The surface that this minibinder covers on the Mut7-C RNAse domain-containing protein of a Chlamydiota bacterium centres on an exposed strand edge, flanked by a proline-rich, acidic loop and a helical patch. No binding has been measured; all structures and outcomes here are computed predictions.

Target sequence: MKKFVCDKMCSELGKWLRAAGYDTDIIQTPLEDEEIFNKAVEEERFLITRDKDFKTIDPDKQTVIYLRSEAIDDWARQLKVEEGVDWLFRPFSRCLQCNSPFEKTAPPSEFPEGIPEDAEEFWSCPSCDQLFWLGSHTERMESQLKAWQSGS

Starting binder: KKVKLKLIKEAKDKDDDNVIIKVYETEKGKYWIQLEFLSMGNEEFYEVKDIEKLDFKKITFEKLKKVI

Co-folded model of the target and the binder:
């Protein structure tokens, strides 16, 4: 399965890739272009970027995915059509903040009113302890993932 | 049985206007944090582990990592 790394300019796209279930790193610290590229190669990740300088570094196009548009909907279409991304691969299987797979957990004894009263399944991120459940937020995000997958 | 939480603070992240931070208090004196991410429509929930480090005056997600 393809793994990705997004530069800072593509951080939201990286979180959407995590939402679709892909192992996706997001660069948050200032690094030189060659450092970013070498890290992507070492970790066997495709580097997603808008920075044309990476075309020069990767002339054989083995590592870099250069995004051609300004809009995230166009980026999502490009990834589906040209890179084989399945926007419904494993939806909501990964923490958007930590990139760690969610693990099933027991329901907490006390939790926010916004969680459905009949919710029976909960997950947590082993890295940050985020509590996760399926609700209106995942329905909104899944609608977006479905739209990108269908080409709408 | 689920116990309802009381919203005690709501604020935009001072460093990121895409993030809304809500703090809840339980009936047993514990706290939860809800993050709303406006662009993606995501919501994330965290139990506060160290209430003494929670600063209600300048709430940002980066600072909240210290208490969750």

The binder lays its fourth strand along target Leu131, rests its N-terminal tail on the acidic loop around target Pro112, and reaches the helices with the loop carrying its own Met40. Each mutant makes swaps in the incumbent, the best binder so far, and these carry forward only if the mutant replaces it.

The first mutant combines M40R and E44I. Binder Met40 lies against target Glu12, Lys15 and Trp16, while binder Glu44 hydrogen-bonds to target Gln97. Following these swaps, the binder is predicted to bind far more weakly. No reliable complex emerges, so the cause cannot be assigned to either.

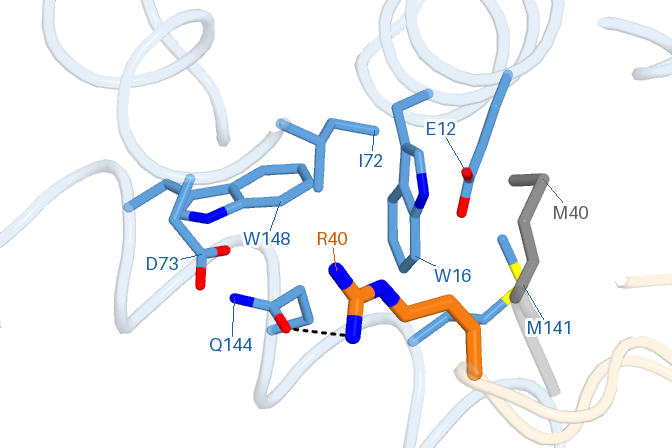
M40R near target Glu12, Trp16 and Met141, with the old side chain gray, the new orange and target residues blue. Dashes in these pictures mark polar contacts in a single prediction; the text counts only contacts that most of the models share.

F37L and F61Q replace a third-strand ring that grazes target Gln97 and a helix ring that rests on it. This form is predicted to grip less tightly. Both replacements only brush target Lys15 and Gln97, and lost aromatic packing may outweigh new backbone bonds from the binder's tail.

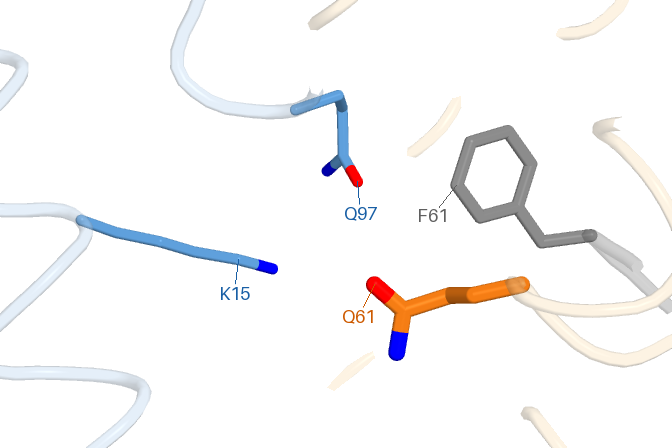
F61Q beside target Lys15 and Gln97.

M40V, F45Y and T60D alter the methionine on the helical patch, the phenylalanine against target Pro112 and Trp133, and a loop threonine with no lasting contact. The predicted direction for binding is steeply downward. The mutant finds no dependable placement, leaving no contacts to explain why.

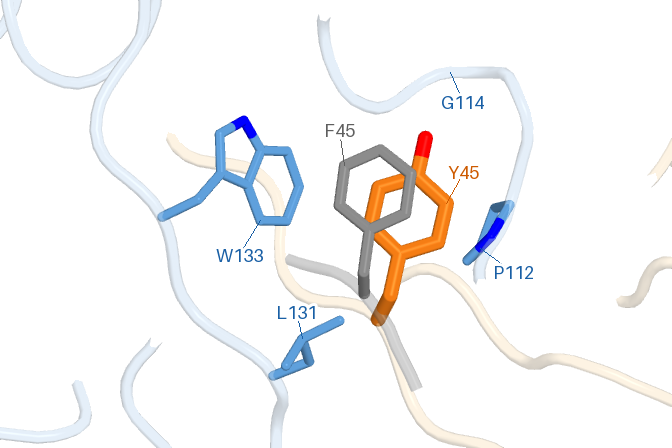
F45Y with target Pro112, Leu131 and Trp133.

The binder is next changed by E44A and F45Y, where the glutamate touches target Gln97 and Gln130 and the ring meets Pro112 and Trp133. What follows for modelled binding is impairment. Binder Tyr45 keeps the ring's contacts, but Ala44 loses the hydrogen bond to target Gln97, the likelier cost.

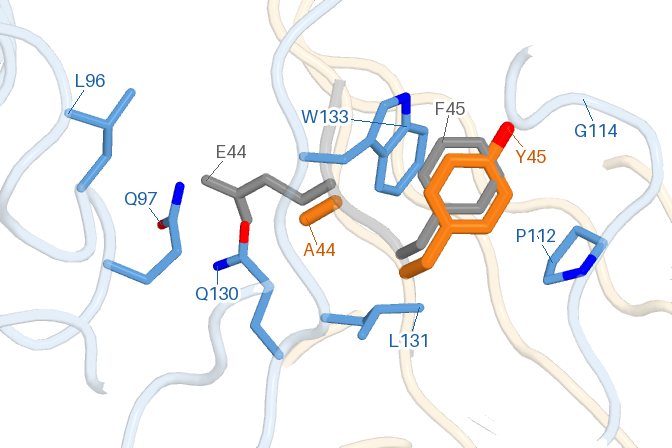
E44A and F45Y with target Gln97, Gln130 and Trp133.

T26K, W32Y and M40E replace a hydrogen-bond partner of target Glu110, a ring on target Pro112 and Leu131, and the loop methionine. Predicted affinity stands far below the incumbent's. No trustworthy binding mode remains, perhaps because three contact points change together.

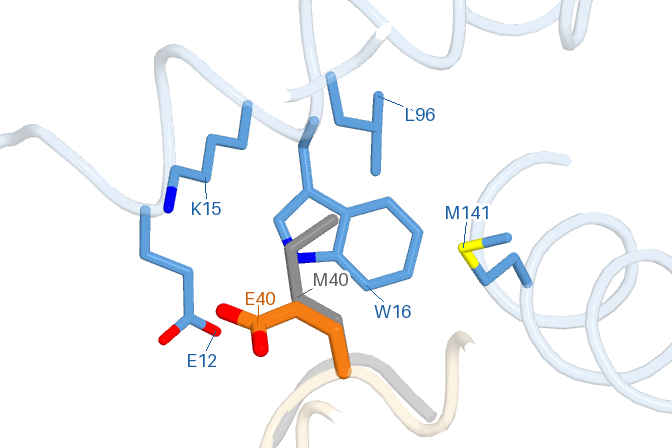
M40E laid onto the incumbent's pose, near target Glu12, Lys15 and Trp16.

F45Y, against target Pro112 and Trp133, now accompanies I68L at the unengaged C-terminus. With both in place, predicted binding stays level. The tyrosine preserves the old contacts and the leucine skims target Cys128. The hydroxyl seems harmless, which implicates E44A in the earlier pairing.

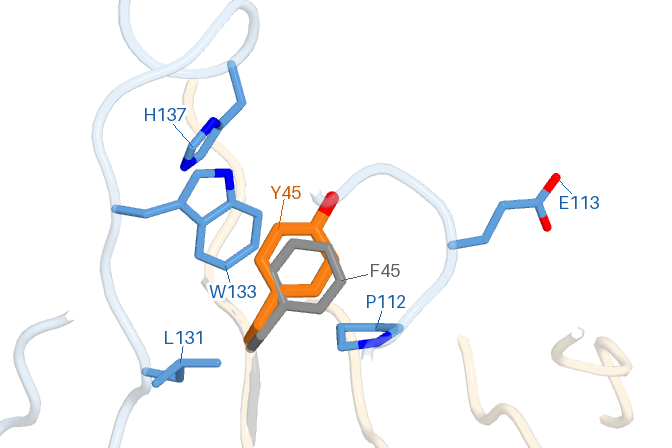
F45Y among target Pro112, Trp133 and His137.

Y46H and E47P alter the fourth strand, where the tyrosine lies on target Cys128 and Gln130 and the glutamate has no steady partner. Following these swaps, the binder is predicted to bind more strongly, and it becomes the incumbent. Binder His46 retains target Gln130, Pro47 meets target Asp129, and binder Lys49 gains a bond to the backbone of target Ser127. Removing an acid near Asp129 or stiffening the strand may help, though neither swap is tested alone.

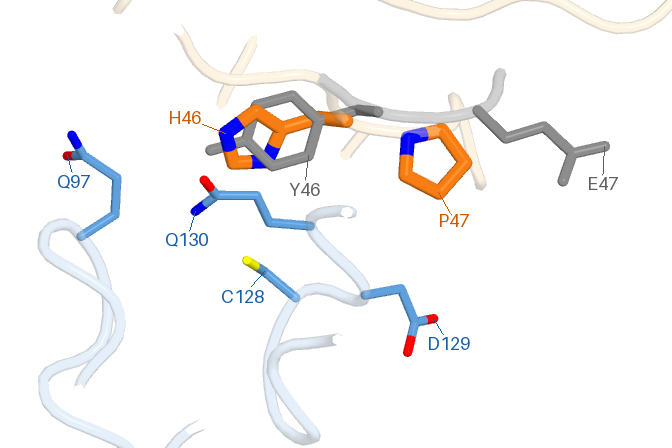
Y46H and E47P with target Cys128, Asp129 and Gln130.

N42F and F61A replace a fourth-strand asparagine on target Met141 and a ring now only grazing target Gln97. This form is expected to grip far less tightly. Binder Phe42 adds contact with target Leu96, while Ala61 loses touch. The new bulk may unsettle the strand, or the lost ring may have supported the binder's fold.

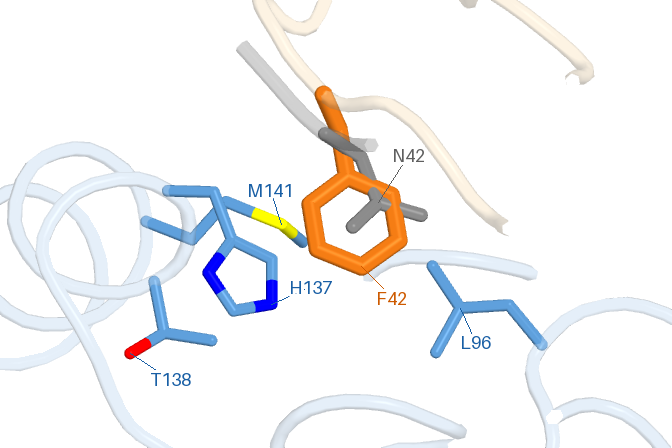
N42F near target Leu96 and Met141.

T26V and N42Y change the threonine bonded to target Glu110 and the asparagine on target Met141. Predicted binding moves sharply downward. Binder Tyr42 reaches target Leu96, Gln130 and Thr138, but Val26 cannot keep the threonine's hydrogen bond, and binder Gly41 loses its backbone bond to target Arg140. Extra packing apparently does not repay the disturbed polar contacts.

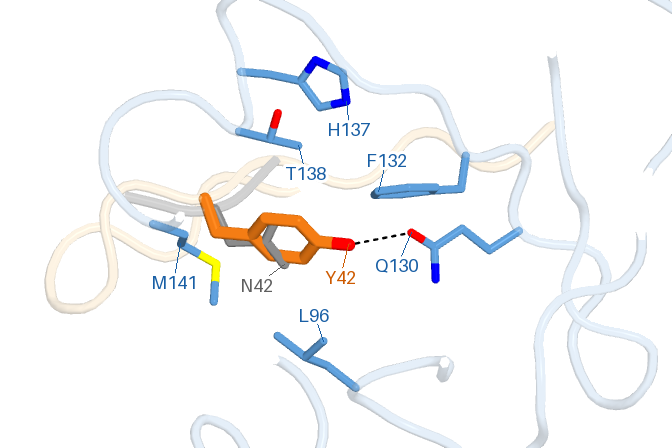
N42Y with target Leu96, Gln130, Thr138 and Met141.

The binder is changed by K2Q, F37D and I68N. Its Lys2 touches target Phe111 and bonds to the Glu117 backbone; the other two residues brush target Gln97 and Cys128, respectively. The predicted result is enhanced binding, and all three swaps pass into the incumbent. Binder Gln2 bonds to the backbone of target Glu113 and Ile115, and its tail neighbours add backbone bonds to the same loop, while binder Asp37 and Asn68 make no lasting contact. An amide can both donate and accept hydrogen bonds, so glutamine plausibly helps fasten the tail, although its share is not isolated.

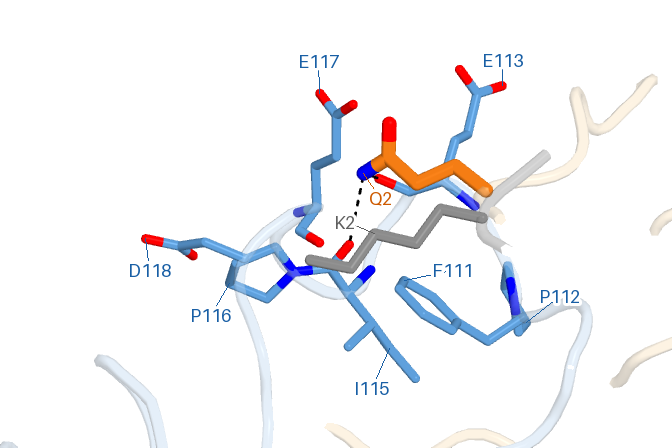
K2Q along target Phe111, Glu113, Ile115 and Glu117.

F45Y and E62K alter the strand ring, which now also touches target Gly114 and Ile115, and a helix glutamate just reaching target Gln28. Predicted affinity stands about level with the incumbent's. The tyrosine keeps the same partners, and binder Lys62 hydrogen-bonds to target Gln28 without evident benefit.

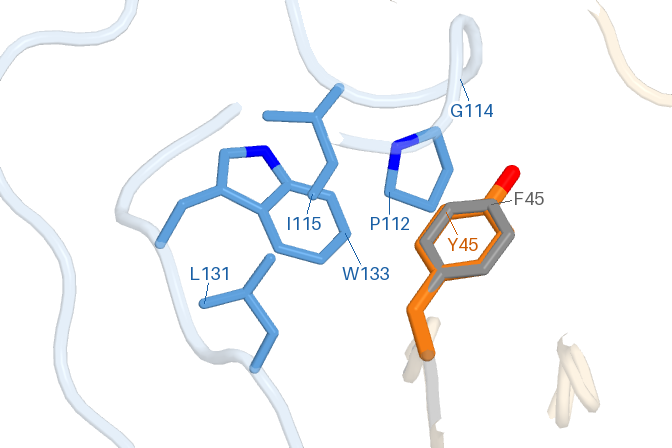
F45Y against target Pro112, Gly114, Ile115 and Trp133.

Q2L, K4A and F45E replace the tail's bonding glutamine, a lysine grazing target Glu113, and the ring between target Pro112 and Trp133. With these in place, predicted binding falls steeply. No credible complex forms. Placing a charge in a nonpolar site is a likely cost, as is losing the amide.

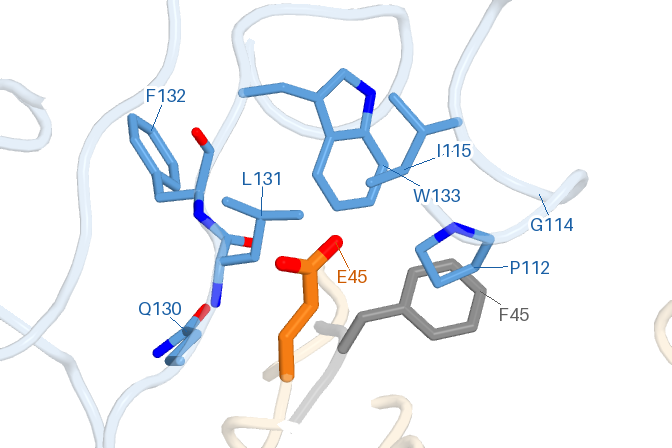
F45E laid onto the incumbent's pose, near target Pro112, Ile115 and Trp133.

K1M, M40V and F45Y change the lysine on target Phe111, the methionine now touching target Lys15, Trp16, Leu96 and Met141, and the same strand ring. Following these swaps, the binder is predicted to bind about as strongly as before. Binder Val40 keeps target Trp16 and Met141, and binder Met1 adds a backbone bond to target Ser109. Valine is thus tolerable here; its earlier showing may reflect T60D or a less firmly attached tail.

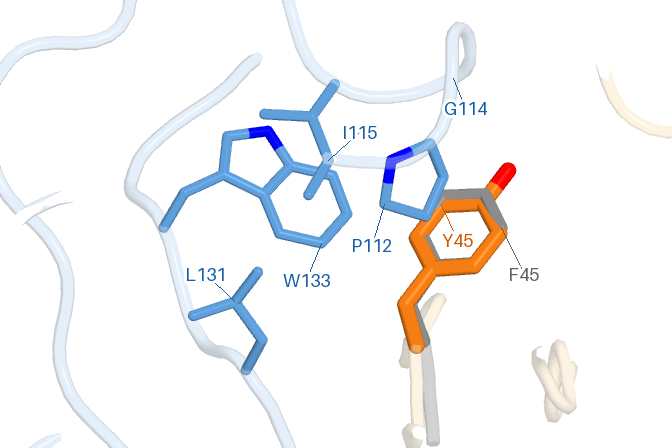
F45Y beside target Pro112, Leu131 and Trp133.

N42Y and E44P replace the strand residues that touch target Met141 and bond to target Gln97. This form is modelled to grip far less tightly. The tyrosine leaves Met141 for target Leu96, Gln130, Phe132 and His137, while the proline gives up the Gln97 bond and may distort the strand. Either could be responsible.

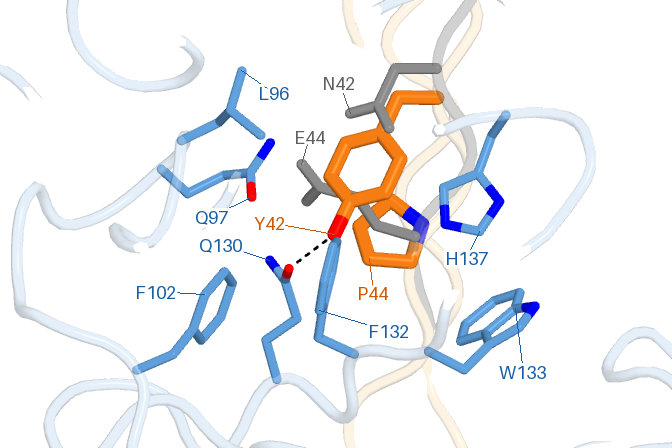
N42Y and E44P with target Gln97, Gln130 and Phe132.

K1M, K57E and F61P alter the lysine on target Phe111, an unengaged loop lysine, and the helix ring on target Gln97. Predicted binding shows no clear movement. The methionine again bonds through its backbone to target Ser109, and the proline scarcely reaches Gln97, suggesting that this ring is dispensable here.

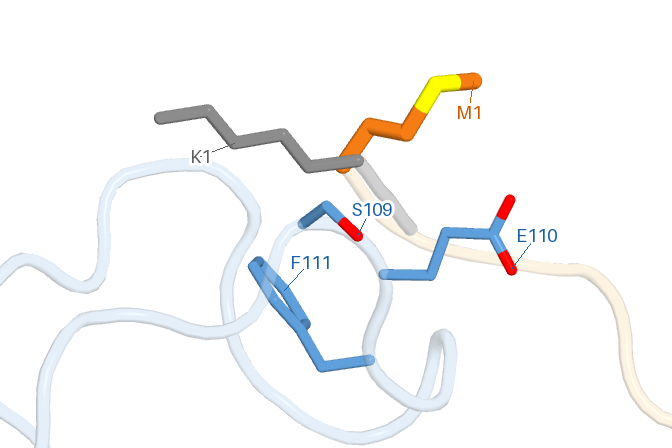
K1M with target Ser109, Glu110 and Phe111.

The binder is changed by Q34K, at a third-strand site without a steady partner, and F45Y, against target Pro112 and Trp133. No net effect on binding is predicted. The lysine stays unengaged and the tyrosine reproduces the ring's contacts, which probably explains the indifference.

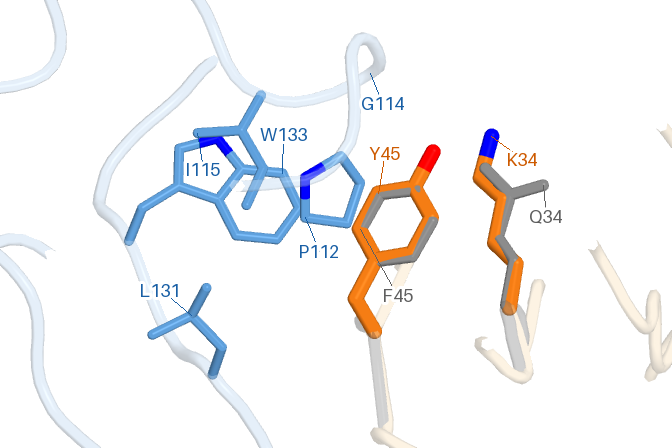
Q34K and F45Y, with target Pro112, Ile115 and Trp133.

L35H and M40F replace a third-strand leucine brushing target Gln97 and the methionine on the helical patch. Computed affinity stands far below the incumbent's. The binder has no convincing placement. A rigid ring may fit poorly where methionine or valine is accepted, though the histidine could also be at fault.

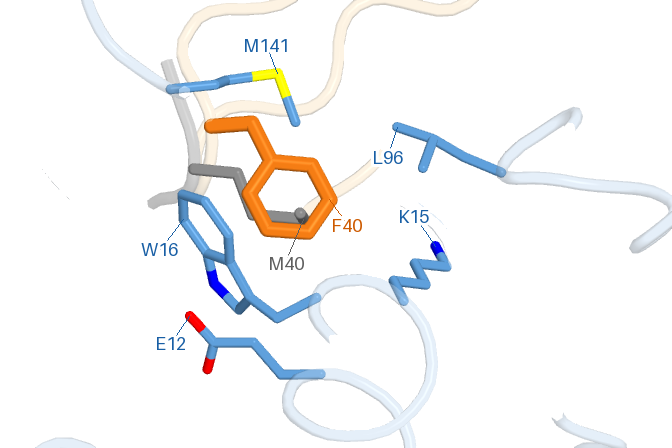
M40F near target Lys15, Trp16, Leu96 and Met141.

K1M and F61P revisit the residues on target Phe111 and Gln97. With both in place, predicted binding stays about level. The backbone bond to target Ser109 returns as packing on Phe111 and Gln97 fades, changes that may be minor or may cancel.

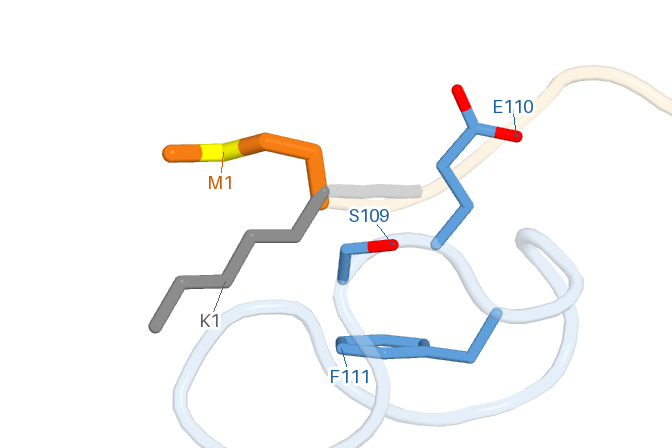
K1M beside target Ser109 and Phe111.

K1M, at the lysine on target Phe111, is paired with D13A in a loop with no lasting contact. Following these swaps, the binder is expected to bind about as strongly as before. The alanine stays clear, and the extra bond to target Ser109 again seems to add little.

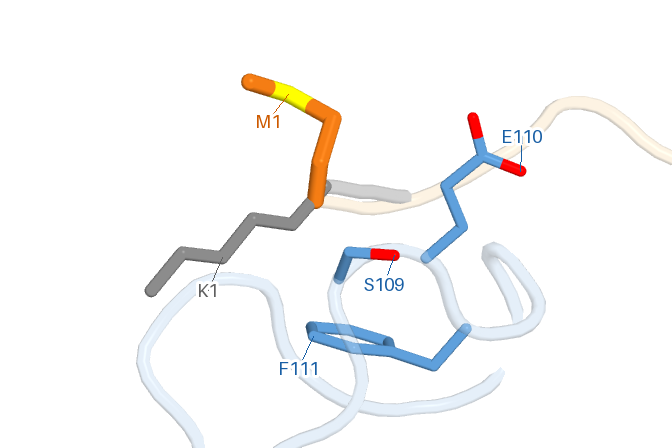
K1M alongside target Ser109, Glu110 and Phe111.

The best design overall carries K2Q, F37D, Y46H, E47P and I68N. It is predicted to bind far better than the starting binder, through a confidently modelled interface.

Final binder: KQVKLKLIKEAKDKDDDNVIIKVYETEKGKYWIQLEDLSMGNEEFHPVKDIEKLDFKKITFEKLKKVN

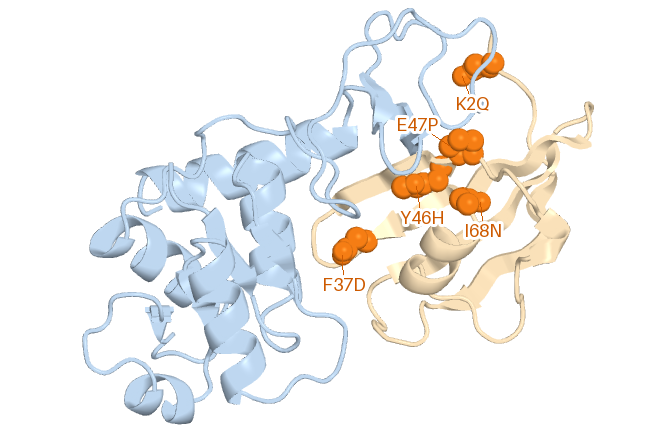
The final complex, with the target pale blue, the binder pale orange and side chains that differ from the start as orange spheres.

The predictions favor a binder strand paired with target Leu131, with phenylalanine or tyrosine at position 45 against target Pro112 and Trp133. Along that strand they prefer a compact Asn42, a Glu44 that bonds to target Gln97, and His46 with Pro47 beside target Gln130 and Asp129. On one flank, they favor a tail with Gln2 that hydrogen-bonds along the backbone of the target's acidic loop. On the other, binder position 40 suits a nonpolar, nonaromatic side chain against target Trp16 and Met141: methionine or, in some backgrounds, valine.

They disfavor aromatic rings at binder position 42, charge or a ring at 40, an acid at 45, and loss of the hydrogen bond from 44, although each warning rests on mutants with several swaps. Added contacts alone are a poor guide to predicted affinity, particularly when they come at the expense of existing hydrogen bonds.